# Changing a minibinder against ribosomal protein eL18

The target was large ribosomal subunit protein eL18 from a Candidatus Bathyarchaeota archaeon.

Target sequence: MRRTGPTNIYTRKLIDLLKKKYRKCGAKIWKITADLLEYPRRKRIEVNVGKISRIYDNLKIKPKILVVPGVVLGHGDIKNPVIVAALKFTKKAKEKIESSGGRCLSLYDAVEINPDGSNTIILR

Starting binder sequence: QNVIEIIEAIEEDEDAEIEGILIVDIDDEEYYLYLYVTITKGGEEYALILRLLARDDGEIISVEAYVNRSDDDFSAMRDLAEEDANAALNQ

Predicted complex (target, then binder):
């Protein structure tokens, strides 16, 4: 009962990696992502696939990767093959994203694939 | 004031929701941060774009705000933000 959230050791290592990559490559998006993960809040950062789909569909220029500094949940529908990077995905979220031809990445994977942060948007 | 503090303040506002954050690097010292925000007032939803010019440490130098009260202004700023991000990354 005295355990808090899942933001402890794994999230700290991720934050350190993001800041290190920012210092190395200069991409501000990874610093902002790290800062958003580092400052815990009362309200957890949770984004449903439905919101991901809505935001993606409404963008004129489609991002290469959508970054969620939190958890992706499975409510709603997604039709386009979207590459999403997040701290965690629920089973339902992963199933929906992948069945639409998209990809579910860890934030570490996103930095490896896109170290300069090009064509990326952060969802909250 | 700092960009993270602004993001946190908007998230604490029950009448506001951040839809997305776009970062456009200018150089080693400055960047633009665009906040796409939905606000609810009197039962109606409005779209807001905040364009923040920030120093590398997140200190805000300037703020521009565009509210979807005129489709031209809002759509133009959204398009410019996306084009700026695309152009900066292709250099």

All structures here were computed, and each outcome came from comparing modelled interfaces rather than from measurement.

## N86T

The first candidate put threonine in place of Asn86, a residue in the binder's second helix that only grazed the target's Ile61. Predicted binding was essentially unchanged, and the starting design was kept. The variant could not be placed reliably on the target, so the threonine's contacts were unknown.

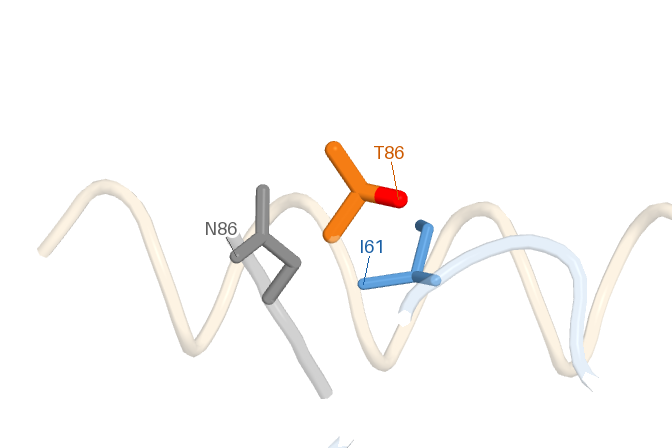
N86T beside the target's Ile61, with the old side chain in gray, the new one in orange and the target in blue. Dashes in these pictures mark polar contacts in a single prediction; a bond that most other predictions lack is treated as absent in the text.

## G20N + L33E

Gly20, in the binder's first strand, lay lightly against the target's Ile122, while Leu33, in the second strand, rested on the target's Ile32. Changing both brought a predicted loss. No dependable binding arrangement emerged. A charged glutamate would be a poor partner for isoleucine, and asparagine might crowd the space at position 20, but the two effects could not be separated.

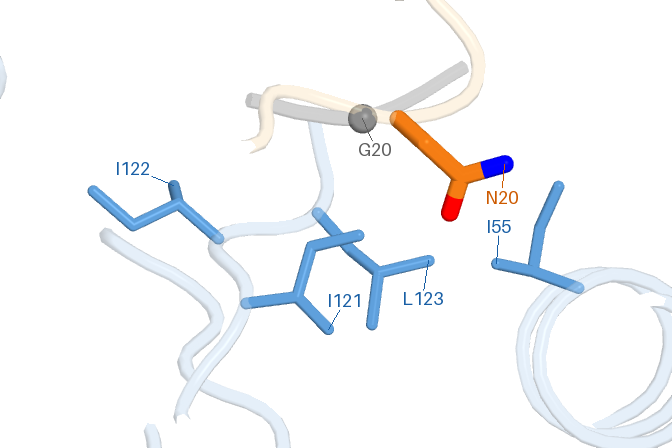
G20N laid onto the earlier design's pose, near the target's Ile55, Ile121, Ile122 and Leu123.

## I21Y

This candidate introduced tyrosine at Ile21, a first-strand residue that both leaned on the target's Ile122 and hydrogen-bonded to it, backbone to backbone. The result was a predicted loss, with the binder's position left uncertain. Tyrosine offers the same backbone groups, so its large, polar-tipped ring was the likelier problem.

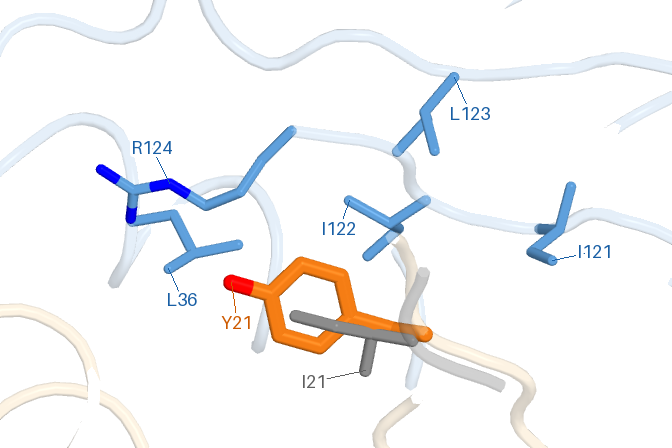
I21Y with the target's Leu36 and Ile121 through Arg124.

## E11Q + L89A

Glu11, in the binder's first helix, formed salt bridges with the target's Arg41 and Arg124, and Leu89, in the second, touched the target's Asn119. A predicted loss followed their replacement, and the modelled complex was too uncertain to read. Glutamine has roughly the shape of glutamate without its charge, so weaker attraction to the arginines was plausible, although trimming Leu89 may also have mattered.

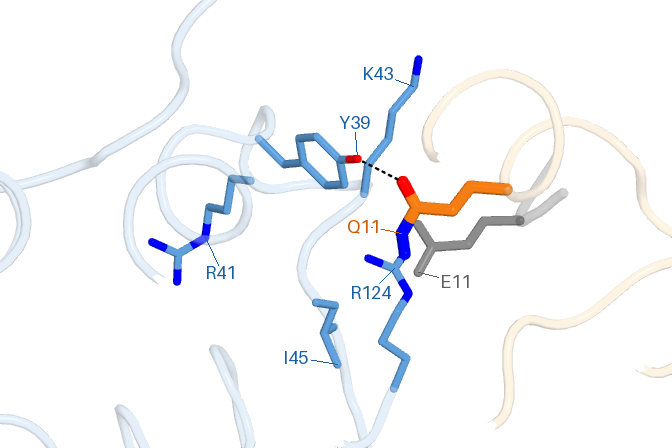
E11Q among target residues including Tyr39, Arg41 and Arg124.

## E12Y + I21V

The binder's Glu12, a first-helix residue with no lasting target contact, became tyrosine, and Ile21, the partner of the target's Ile122, became valine. This pair gave a predicted loss and no trustworthy placement. Valine is one carbon smaller than isoleucine and may have filled the site less well, but an effect of Tyr12 could not be excluded.

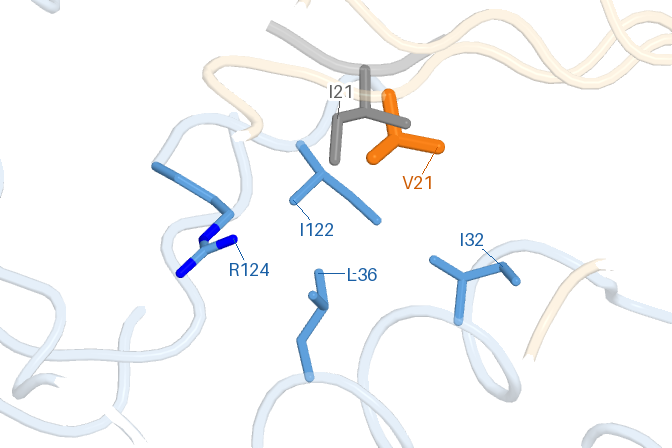
I21V with the target's Ile32, Leu36, Ile122 and Arg124.

## E30K

Here the charge was reversed at Glu30, which sat in the binder's second strand without consistently touching the target. The prediction hardly moved. The variant's placement was unresolved, but a neutral result was reasonable for a side chain away from the interface.

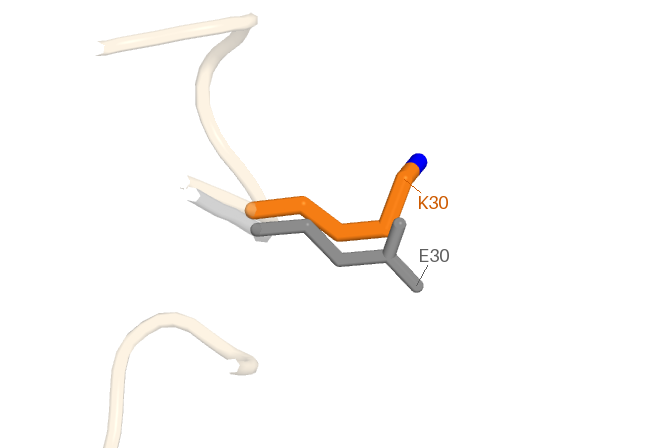
E30K, with no target residue near enough to be drawn.

## I4Y

Ile4, in the binder's first helix, lay against the target's Asp35 and Tyr39. Tyrosine there produced neither a predicted gain nor a loss, so the starting design remained the best design so far. Without a reliable complex, there was no telling where the ring went.

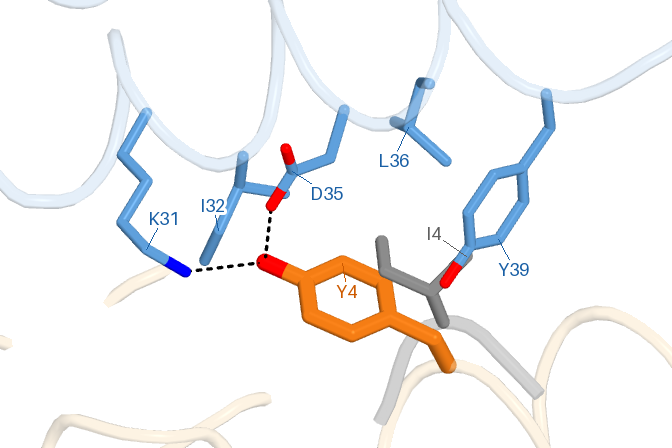
I4Y near target residues including Asp35, Leu36 and Tyr39.

## E11D

This change shortened the binder's Glu11 by one carbon while keeping the negative charge that paired with the target's Arg41 and Arg124. It delivered a large predicted gain, and the candidate became the best design so far.

Asp11 bridged the same arginines. Elsewhere, the binder's Ile21 now reached the target's Leu36, and its Arg78 hydrogen-bonded to the backbone of the target's Ile61. The shorter, less flexible side chain probably let the binder settle more snugly while preserving the charge pairing. A change can thus matter even when its own partners stay the same.

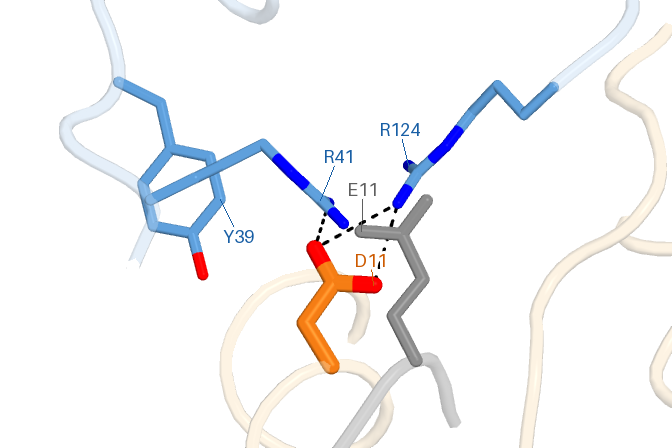
E11D with the target's Tyr39, Arg41 and Arg124.

## D11L + I23A

With E11D carried forward, leucine replaced the aspartate facing the target's Arg41 and Arg124. Alanine also replaced first-strand Ile23, which had nestled against the target's Lys28, Ile29 and Ile32. The predicted loss was large, and no convincing complex remained. Removing a charge pairing and a nonpolar contact together probably explained it, though their shares were unknown.

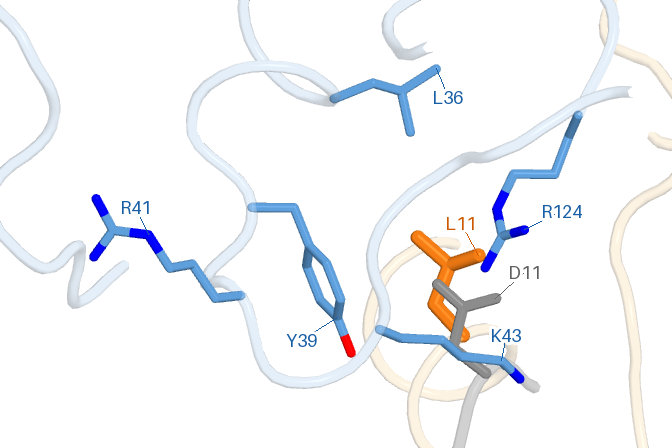
D11L among target residues including Tyr39, Arg41 and Arg124.

## K41E + R78L

The binder's Lys41, in the second strand, had no regular partner on the target. Its Arg78, in the second helix, lay against the target's Ile61 and hydrogen-bonded to that residue's backbone and to Asn119. Together the changes caused a predicted loss.

Glu41 stayed out of contact, and Leu78 touched the target's Leu59 instead. The missing hydrogen bonds or an indirect effect of the charge reversal could have been responsible.

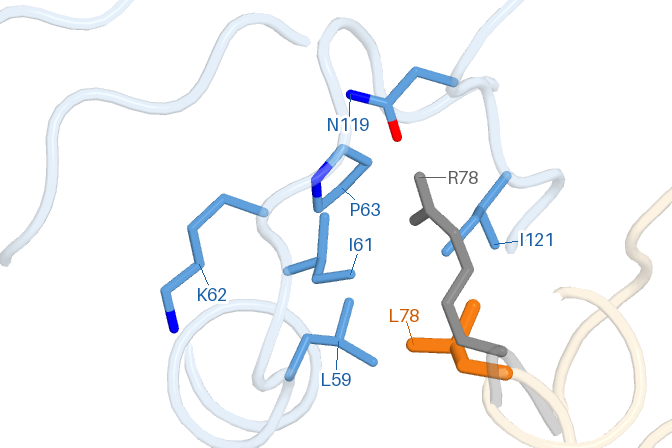
R78L with target residues including Leu59, Ile61 and Asn119.

## L22E

Leu22, in the binder's first strand, sat against the target's Ile121. Glutamate at this position led to a large predicted loss, and the binder no longer had a well-defined placement. The likely reason was the cost of pulling a charged group out of water and setting it against a nonpolar surface.

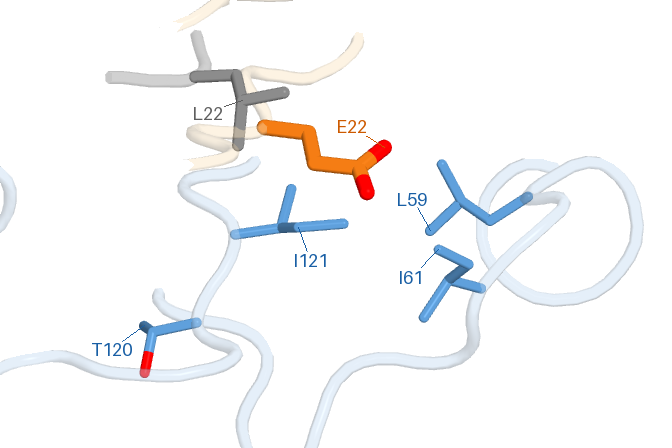
L22E beside the target's Leu59, Ile61, Thr120 and Ile121.

## R78N + D79Q

Two neighbours in the binder's second helix became neutral amides: Arg78, which contacted the target's Ile61, Asn119 and Ile121, and Asp79, which formed a salt bridge with the target's Lys60. Predicted binding held level, and the pair was not kept.

Asn78 rested on the target's Leu59 and Ile61, while Gln79 found no stable partner. The arginine's hydrogen bonds and the salt bridge therefore seemed dispensable, or were offset by the new packing.

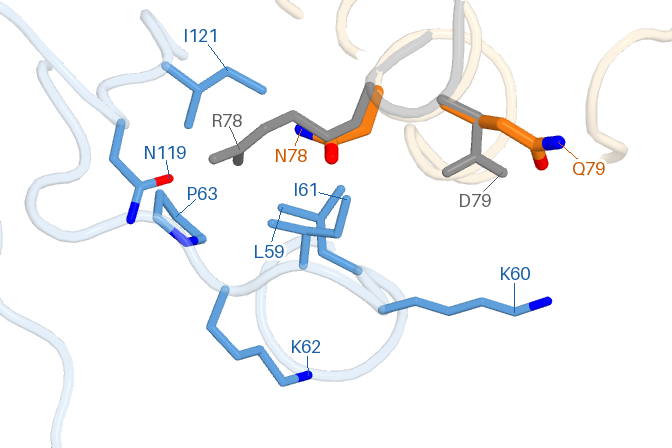
R78N and D79Q near target residues including Leu59, Lys60 and Ile61.

## I4R + E19Y

In the best design so far, Ile4 touched the target's Asp35. First-strand Glu19 made a salt bridge with the target's Lys51 and a backbone hydrogen bond with its Arg124. Replacing both resulted in a predicted loss.

Arg4 made no lasting contact, while Tyr19 kept the backbone bond but traded the salt bridge for contact with the target's Ile55. The binder shifted, and despite new contacts elsewhere, its Ile21, Leu33 and Phe74 came away from the target's Leu36, Ile32 and Ile55, respectively. That lost nonpolar packing may have outweighed the additions.

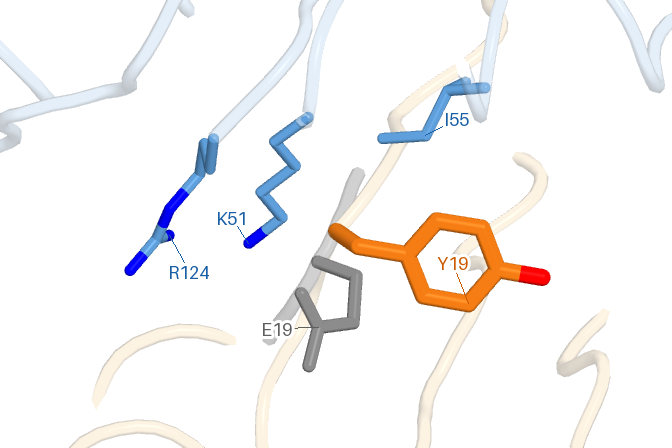
E19Y with the target's Lys51, Ile55 and Arg124.

## I21Y with Asp11 in place

Tyrosine was tried again at the binder's Ile21, which now lay against the target's Leu36 as well as Ile122. This time the predicted loss was large.

Tyr21 retained those contacts and the backbone bond to Ile122, and even reached the target's Arg124, so the contacts alone did not explain the result. Since tyrosine fared poorly in both backgrounds, the site probably suited the shape of isoleucine better.

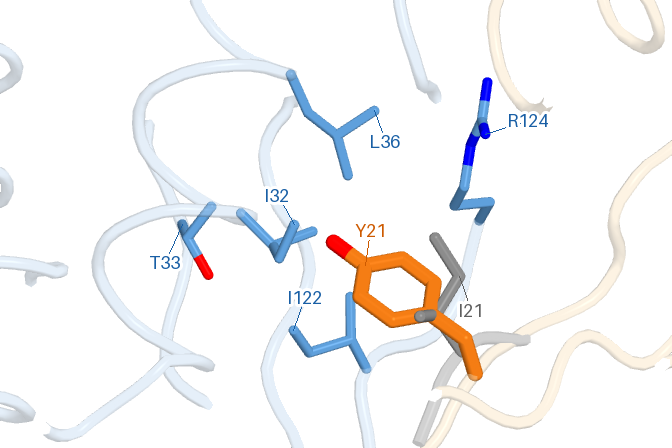
I21Y among target residues including Leu36, Ile122 and Arg124.

## S75N

Ser75, in the binder's second helix, hydrogen-bonded to the backbone of the target's Asn58. Asparagine yielded a predicted gain and joined Asp11 in the best design so far.

Asn75 kept that bond, added one to the backbone of the target's Lys60, and fitted against Leu59 and Lys60. Its longer side chain, with separate donor and acceptor groups, apparently spanned more of this stretch of backbone than serine could.

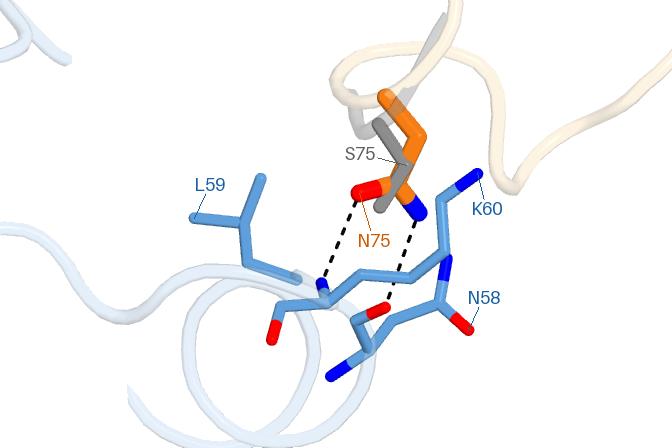
S75N beside the target's Asn58, Leu59 and Lys60.

## I4M + R78L

Methionine replaced the binder's Ile4, which lay on the target's Asp35 and Tyr39, and leucine replaced Arg78, which hydrogen-bonded to the target's Ile61 and Asn119. The outcome was a predicted gain, and both changes were carried forward.

Met4 kept the same partners, and Leu78 met the target's Ile121. Binder Asp11 regained a salt bridge to target Arg41, while binder Glu17 and Ile23 lost contact with target Lys43 and Ile32, respectively. A better nonpolar fit was plausible, but neither change was tested alone. R78L had earlier been part of a loss, so its companion change or the presence of Asn75 may have made the difference.

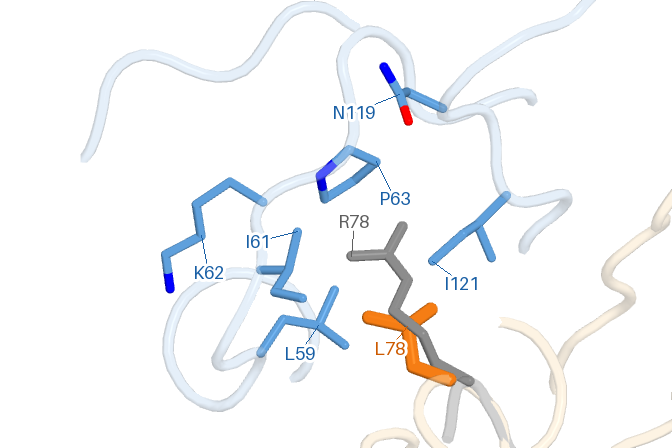
R78L with target residues including Ile61, Asn119 and Ile121.

## Y66F

This candidate removed the hydroxyl from Tyr66, a residue in the binder's fourth strand with no persistent target contact. It made no appreciable difference to predicted binding and was set aside. Phe66 also stayed clear of the target. The salt bridge from binder Asp11 to target Arg41 disappeared, suggesting that this contact could come and go at little cost.

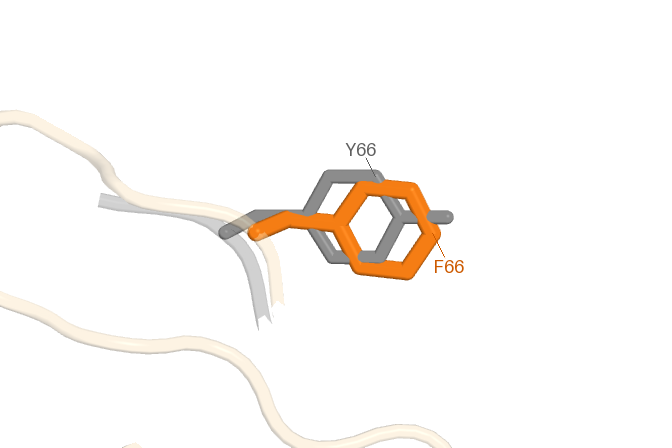
Y66F, with no target residue close enough to show.

## G20A

Alanine added a methyl group at the binder's Gly20, which just brushed the target's Ile122. A predicted loss resulted.

Ala20 made only glancing contact with the target's Ile121, Ile122 and Leu123. The binder's Phe74 came off the target's Ile121, although its Ile23 recovered contact with the target's Ile32. Even a methyl may have crowded the meeting of the strands, a reading that also fitted the earlier loss involving G20N.

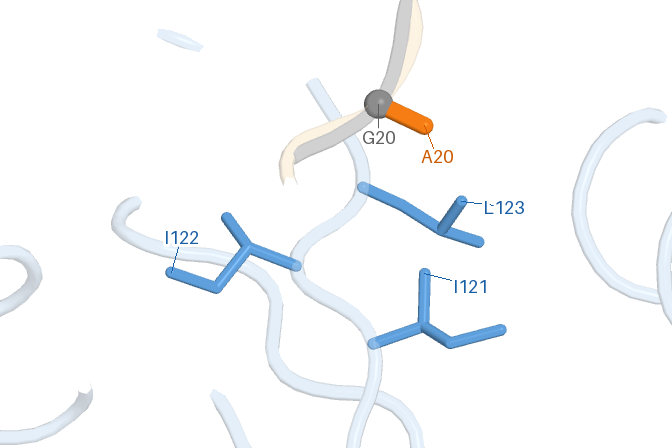
G20A alongside the target's Ile121, Ile122 and Leu123.

## D27S + Y31F

Asp27, in the binder's first strand, had no firm target contact at this stage, and Tyr31, in the second, leaned on the target's Lys28. The prediction was about even after both were changed, and neither change was kept.

Phe31 still lay against Lys28, suggesting that the ring sufficed without its hydroxyl. Added contacts from binder Met4 to target Leu36 and from binder Ile23 to target Ile32 brought no net benefit.

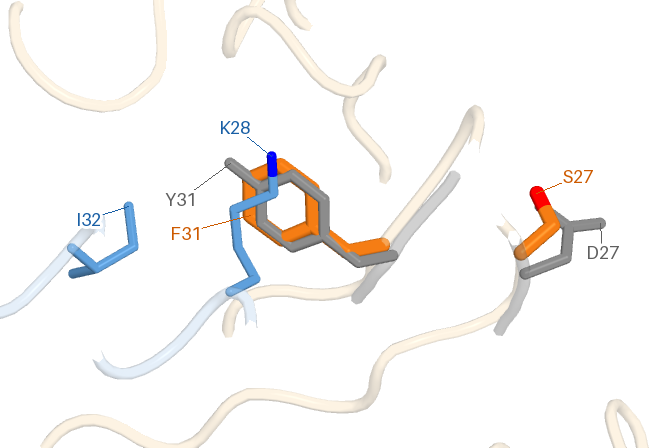
Y31F and D27S with the target's Lys28 and Ile32.

## The best design overall

The best design combined I4M + E11D + S75N + R78L. It showed a large predicted gain over the start, and its interface was modelled with confidence.

Final binder sequence: QNVMEIIEAIDEDEDAEIEGILIVDIDDEEYYLYLYVTITKGGEEYALILRLLARDDGEIISVEAYVNRSDDDFNAMLDLAEEDANAALNQ

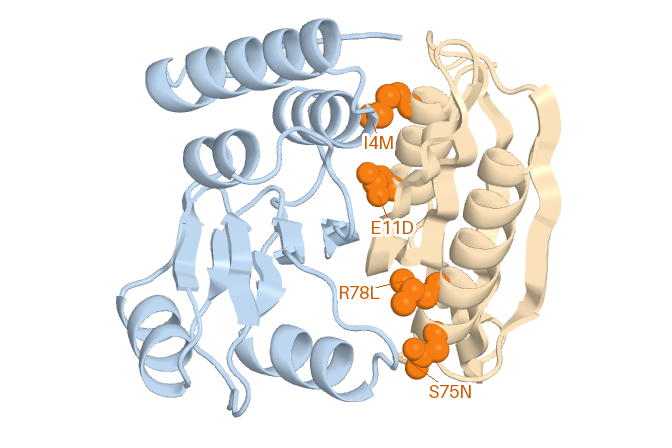
The whole final complex, with the target in pale blue, the binder in pale orange and the side chains that differ from the start as orange spheres.

## What this target wants from a binder

The predictions favored a binder strand paired with the target's, with backbone hydrogen bonds from binder Glu19 and Ile21 to target Arg124 and Ile122. Along that strand they preferred glycine at 20, isoleucine at 21 and nonpolar leucine at 22. Nearby, the binder's Ile23, Tyr31 and Leu33 covered the target's Lys28, Ile29 and Ile32, and its Glu19 and Asp56 formed salt bridges with the target's Lys51 and Lys28.

On the binder's helices, the clearest preference was for a short acidic side chain at 11, facing the target's Arg41 and Arg124. Asparagine at 75 suited the target's backbone at Asn58 and Lys60, while Phe74 covered the target's Ile55, Ile121 and Leu123. Methionine at 4 and leucine at 78 were supported only as a pair.

The predictions argued against enlarging Gly20, putting tyrosine at 21 or placing an acid at 22. Less certainly, because the evidence came from combined changes, they disfavored removing the charge at 11 or 19, trimming Ile23 and making position 33 acidic. Extra contacts alone were no guarantee of a predicted gain, and single changes at or beyond the rim of the interface did little.